How can a small protein grip a surface where greasy rings sit among charged side chains? The rings favor burial, while the charges need water or a polar partner. That was the problem posed by this site on a TetR transcriptional regulator CgmR-like C-terminal domain-containing protein from Hyphomicrobiales. All structures and binding effects here were predicted by computation, not measured.

The target: MVDHRKQPSKKHRPDALSDNAFTPHEIASDTSWADLPEMEQPPVSADAYVQAYLADPETYWWSTNDYSSREADVVLKRVLAIIAQARLPDHKQALGQLGVGPLENMMSDALLDLLGPWMPFTAAMCYALGSVRMEFEPPALQRRLATMILHSQGKDR

The starting design, a 64-residue minibinder with two helices: NIILAILLSLMIIVESIMDEAIEIQKSPGLSPEEKKIAMEAYFELSRILKILRRLYRKEKEKNQ

Each round altered the best design so far, called the parent sequence.

Round 1 tried Met39Asp in the binder's second helix, where methionine rested against the target's Glu58 and Trp61. This binder was predicted to engage the target far less tightly than the parent sequence. It could not be placed reliably, but an acid would plausibly repel Glu58 and cover the tryptophan poorly.

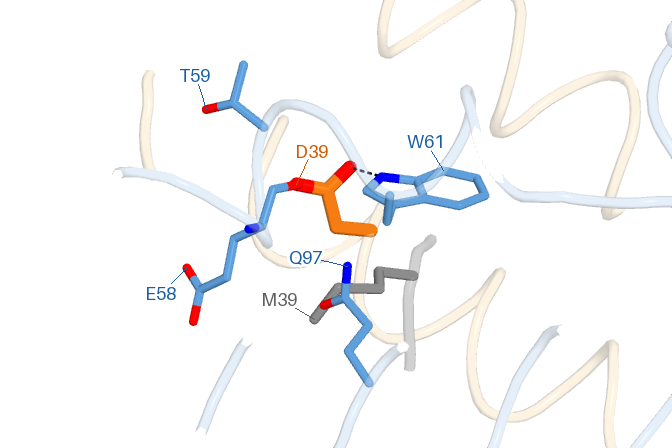
Met39Asp near target Glu58, Trp61 and Gln97, with the old side chain gray, the new one orange and target residues blue. Only one of the repeated predictions is pictured each time, with dashes for its possible hydrogen bonds; the text goes by what most predictions agree on, which may be fewer bonds.

Round 2 made Gln25Gly in the first helix. The glutamine lay against target Trp61 and Trp62, hydrogen-bonding to Trp61 and the Glu58 backbone. The change tightened modelled binding and was carried forward. Glycine only grazed the target, and binder Phe43 lost contact with Trp61, so the contacts did not explain the gain.

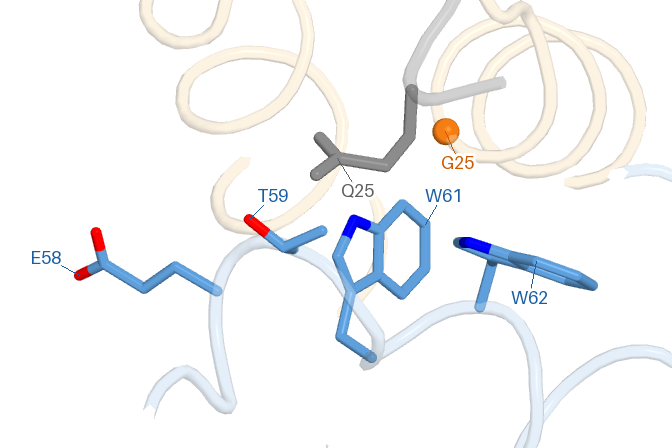
Gln25Gly beside target Glu58, Thr59, Trp61 and Trp62.

In round 3, Leu49Tyr replaced a second-helix leucine that brushed target His12. Predicted binding came out about equal, and the parent sequence stayed. Tyrosine hydrogen-bonded to the target's Ser9 backbone, perhaps merely replacing a bond to water.

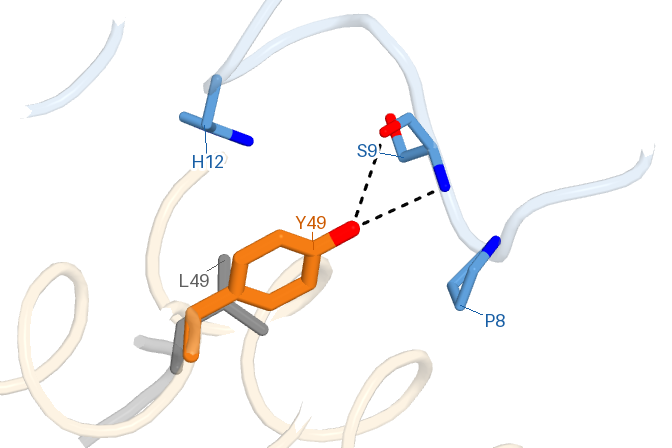
Leu49Tyr near target Pro8, Ser9 and His12.

Round 4 combined Met11Val, Asp19Trp, Ile22Met and Lys50Phe. On the first helix, Met11 touched target Pro8, Asp19 bonded to target Lys11 and His12, and Ile22 nestled among target Trp61, Trp62, Asn65 and Asp66. On the second, Lys50 formed salt bridges with target Glu104 and Glu137.

Per the model, binding moved sharply downward. The binder shifted, and although Val11 and Met22 kept their partners, Trp19 now met target Arg5 and Tyr67, while Phe50 lay against target Phe136 and Glu137. The lost salt bridges may have mattered, but no single change could be blamed.

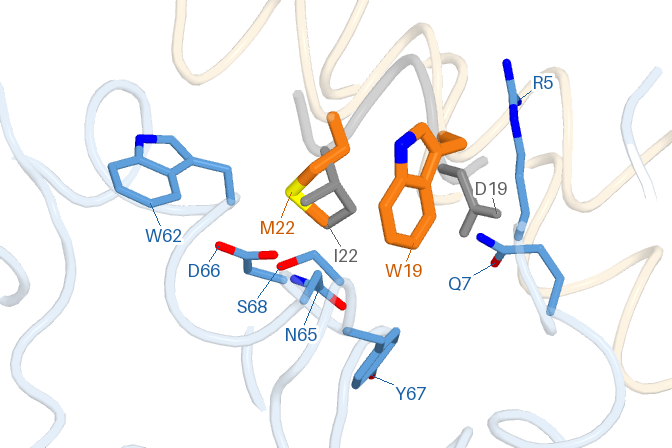
Ile22Met and Asp19Trp among target Arg5, Trp62, Asn65, Asp66 and Tyr67.

Round 5 revisited the methionine lying on target Glu58 and Trp61 with Met39Phe. The change produced a loss in computed binding. The ring kept both partners and added target Gln97, but binder Phe43 and Arg47 lost packing against target Gly101 and Arg133, respectively. Its rigid bulk may have unsettled the helix's fit.

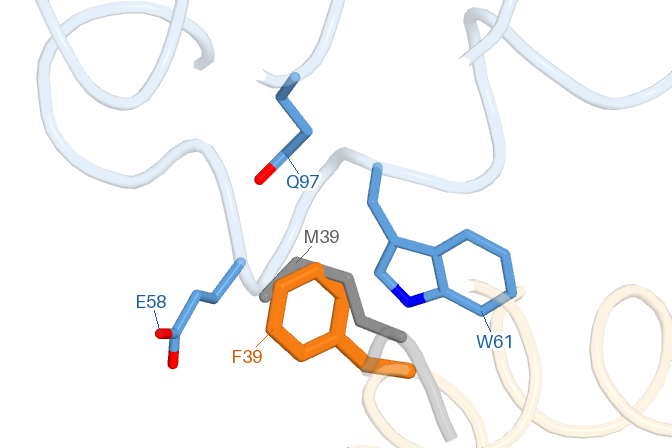
Met39Phe with target Glu58, Trp61 and Gln97.

Round 6 tested Lys26Asn, at a first-helix lysine that touched target Glu38 and Trp62 and formed a salt bridge with Asp66. The variant was expected to hold the target much less tightly than the parent sequence. Asparagine kept Trp62 and bonded to the Glu38 backbone, but the bridge vanished, as did several contacts elsewhere. This acidic patch probably favored a long, positive side chain.

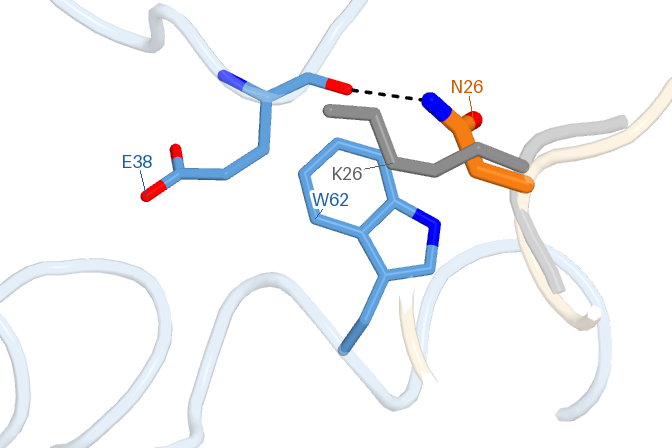
Lys26Asn beside target Glu38 and Trp62, with the old binder overlaid on the new pose.

Round 7 brought Ala21Asp to a first-helix position that skimmed target Trp61. The change preserved predicted binding and was not adopted. Aspartate likewise hardly reached the ring, and its charge presumably stayed in water.

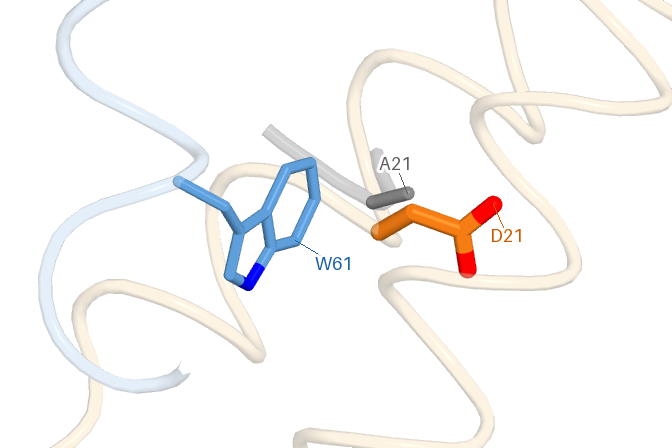
Ala21Asp near target Trp61.

In round 8, Tyr42Ile replaced a second-helix tyrosine that hydrogen-bonded to target His12 and leaned on His12, Trp61 and Asn65. Modelled binding came out far weaker than for the parent sequence. Isoleucine retained only Trp61, the binder shifted, and its Ile22 left both target tryptophans. The tyrosine's ring may have braced this whole cluster.

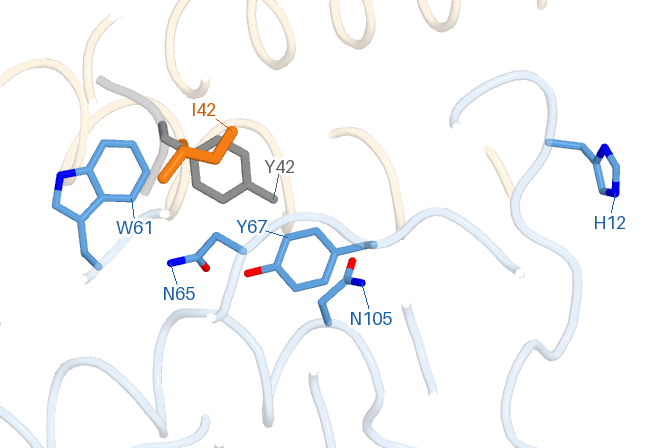
Tyr42Ile among target His12, Trp61 and Asn65.

Round 9 joined Gly25Gln, Met39Arg, Arg47Tyr and Arg54Tyr. Binder Gly25 scarcely met the target, and Met39 lay on target Glu58 and Trp61. Farther along the second helix, Arg47 paired with target Glu135 but sat beside the like-charged Arg133, while Arg54 touched target Phe136 and bonded to its backbone.

Computed binding moved upward, and all four changes entered the parent sequence. Gln25 regained the target's two tryptophans, and Arg39 kept methionine's partners while hydrogen-bonding to target Gln97. Both tyrosines met target Phe136, with Tyr47 also touching Arg133 and bonding to Glu135. Reduced repulsion and aromatic packing could have helped, though no change was isolated.

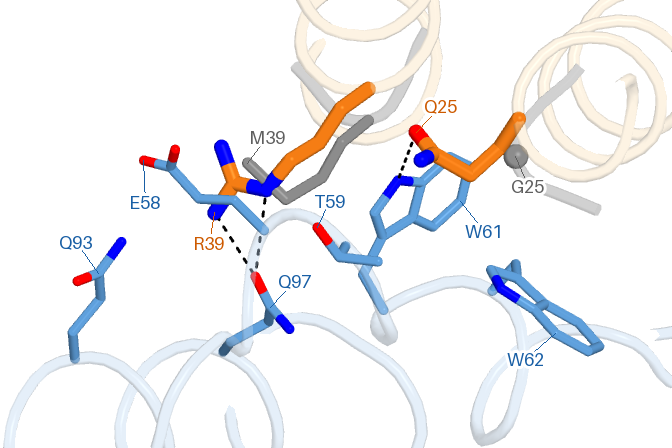
Met39Arg and Gly25Gln with target Glu58, Trp61, Trp62 and Gln97.

Round 10 applied Arg39Asn to the arginine now spanning target Glu58, Trp61 and Gln97. It produced a large loss in predicted binding. Asparagine touched only Trp61, apparently too short to reach the others.

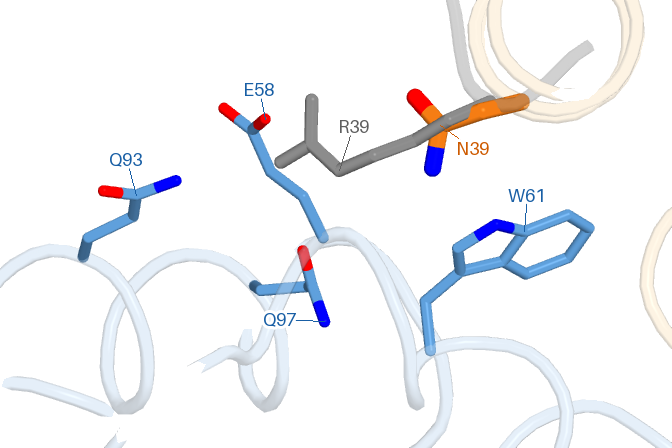
Arg39Asn near target Glu58, Trp61 and Gln97.

Round 11 tried Arg39Ser at the same three-way contact. In the model, this binder engaged the target less tightly than the parent sequence. Serine also kept only target Trp61. Binder Gln25 gained a bond to the target's Glu58 backbone, which may have softened the loss.

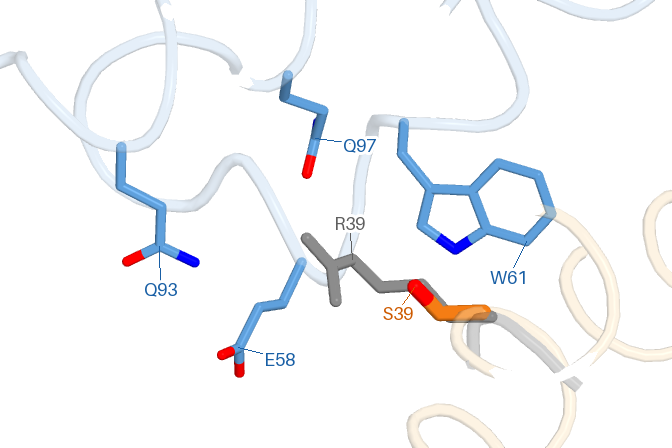
Arg39Ser beside target Glu58, Trp61 and Gln97.

Round 12 made Leu8Glu, at a first-helix leucine then lacking any persistent target contact. The change left expected binding about the same and was not kept. Glutamate found no lasting partner either, suggesting that little depended on this position.

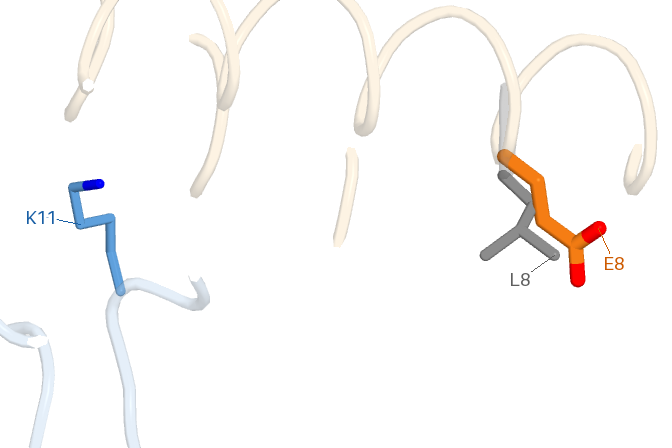
Leu8Glu with target Lys11.

In round 13, Arg39Thr replaced the arginine touching target Glu58, Trp61 and Gln97. Predicted binding came out weaker than for the parent sequence. Threonine touched and hydrogen-bonded to Trp61, while binder Gln25 traded its own bond to that ring for one to the Glu58 backbone. Again, limited reach seemed the likely cost.

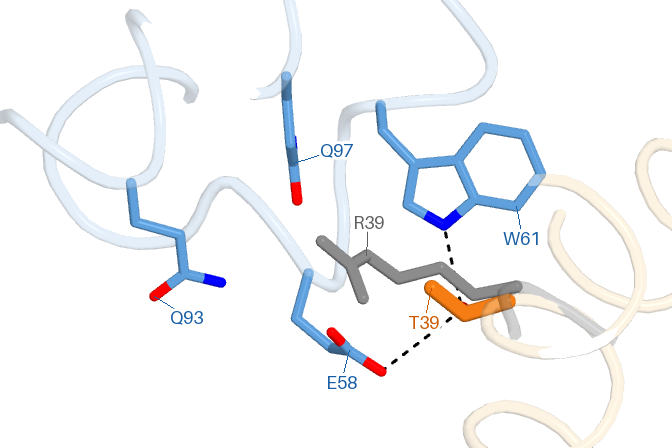
Arg39Thr among target Glu58, Trp61 and Gln97.

Round 14 placed Leu30Lys in the binder's connecting loop, where leucine had no regular target partner. Per the model, binding moved upward, and the change joined the parent sequence. Lysine had no regular partner either, although binder Asp19 gained packing against target Lys11. Direct contacts did not explain the gain; a charged residue may simply have suited the loop better.

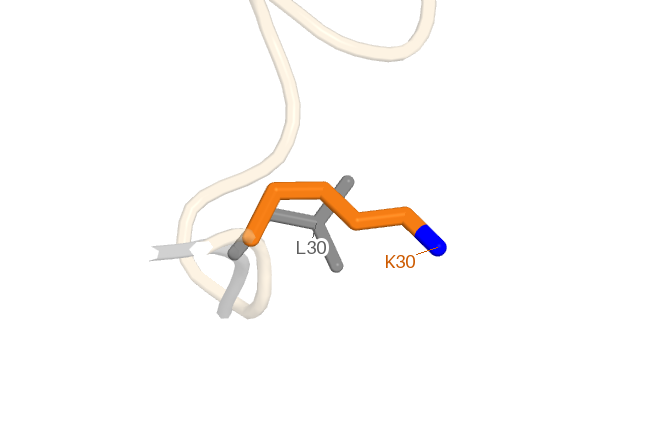
Leu30Lys, with no target residue close enough to draw.

Round 15 tested Tyr42Gln, where tyrosine now rested on target Trp61 and Asn65 and bonded to the latter's backbone. The change produced a steep loss in computed binding. Glutamine kept that bond and touched Trp61, but lost the Asn65 packing, and binder Ile22 again left Trp61. The broad ring appeared to supply something a hydrogen bond could not.

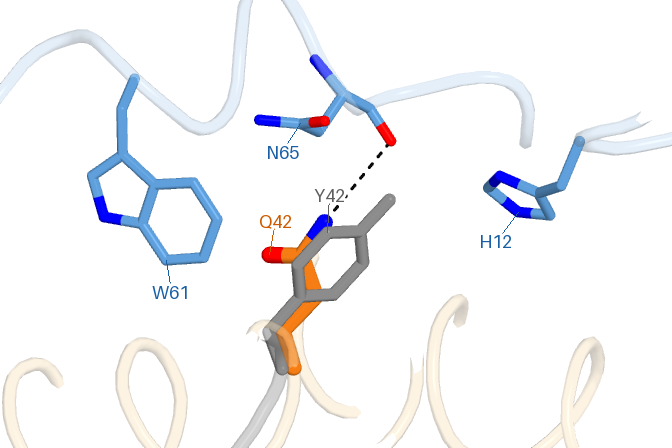
Tyr42Gln near target His12, Trp61 and Asn65.

Round 16 introduced Ser46Tyr at a second-helix serine that lightly met target Val100 and Arg133. This binder was predicted to engage less tightly than the parent sequence. Tyrosine reached target Asp66, Tyr67, Gly101 and Asn105, but the binder shifted and its Asp19 lost a salt bridge to target Lys11. Making room for the ring probably cost more than it returned.

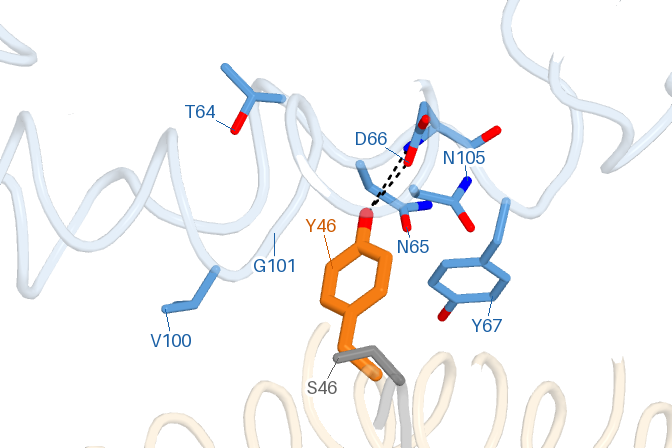
Ser46Tyr among target Asp66, Tyr67, Gly101 and Asn105.

Round 17 made Arg39Lys, exchanging the positive residue that lay on target Glu58 and Trp61 and bonded to Gln97. The change loosened modelled binding. Lysine kept all three partners and even added a salt bridge to Glu58, so the contacts alone gave no explanation. Arginine's flat guanidinium group may have fitted the tryptophan better.

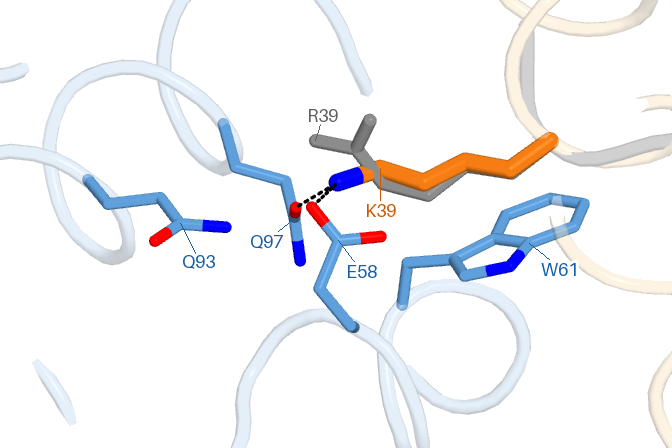
Arg39Lys with target Glu58, Trp61 and Gln97.

In round 18, Phe43Gln replaced a second-helix ring seated against target Trp61, Gln97 and Val100. Predicted binding came out far weaker than for the parent sequence. Glutamine made no lasting contact, and binder Arg39 lost its bond to Gln97. This spot likely needed a large nonpolar face.

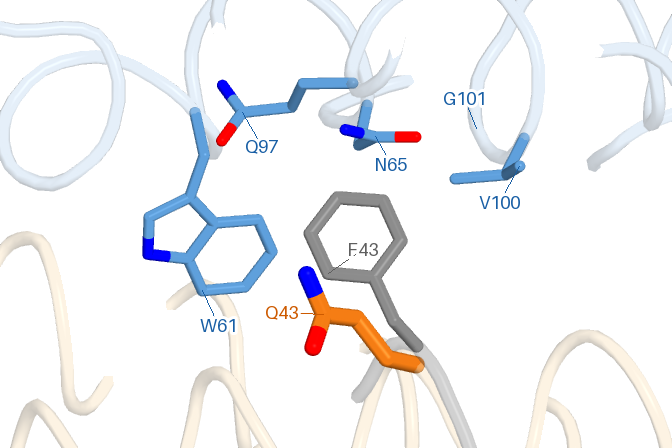
Phe43Gln beside target Trp61, Gln97 and Val100.

The best design overall came from round 14, with predicted binding far stronger than at the start. It carried Leu30Lys, Met39Arg, Arg47Tyr and Arg54Tyr, while position 25 had returned to glutamine.

Its sequence: NIILAILLSLMIIVESIMDEAIEIQKSPGKSPEEKKIAREAYFELSYILKILRYLYRKEKEKNQ

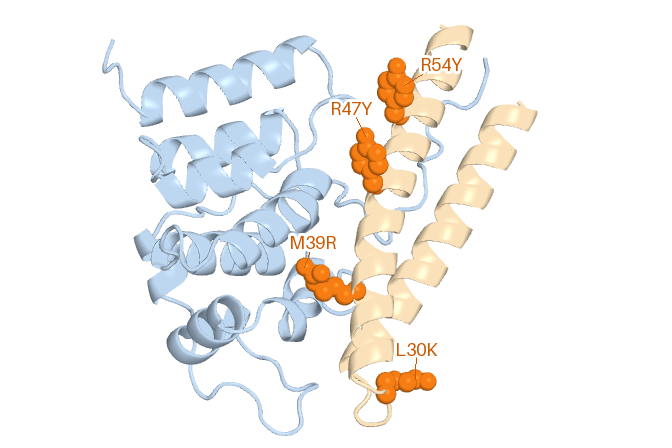
The whole final complex, with the target pale blue, the binder pale orange and side chains that differ from the start as orange spheres.

The predictions favored a binder that surrounded the target's Trp61. Binder Tyr42 and Phe43 were central, and every nonaromatic replacement tried there was very costly. At binder position 39, arginine outperformed lysine and short polar residues, while methionine outperformed aspartate and phenylalanine, pointing to a long, flexible side chain. Arginine and methionine were never compared in isolation. Binder Ile22 and Gln25 completed the cluster, although glycine did better at position 25 when tested alone.

Around that center, the models favored binder Lys26 opposite target Asp66, and a lysine at loop position 30. Support was less direct, coming from grouped changes, for keeping the salt bridges of binder Asp19 and Lys50 and for placing tyrosines at 47 and 54 beside target Phe136. Binder positions 8, 21 and 49 tolerated the substitutions tried. The predictions argued against an acid facing target Glu58, against bulky rings at binder positions 39 and 46, and against assuming that an added contact meant a better design.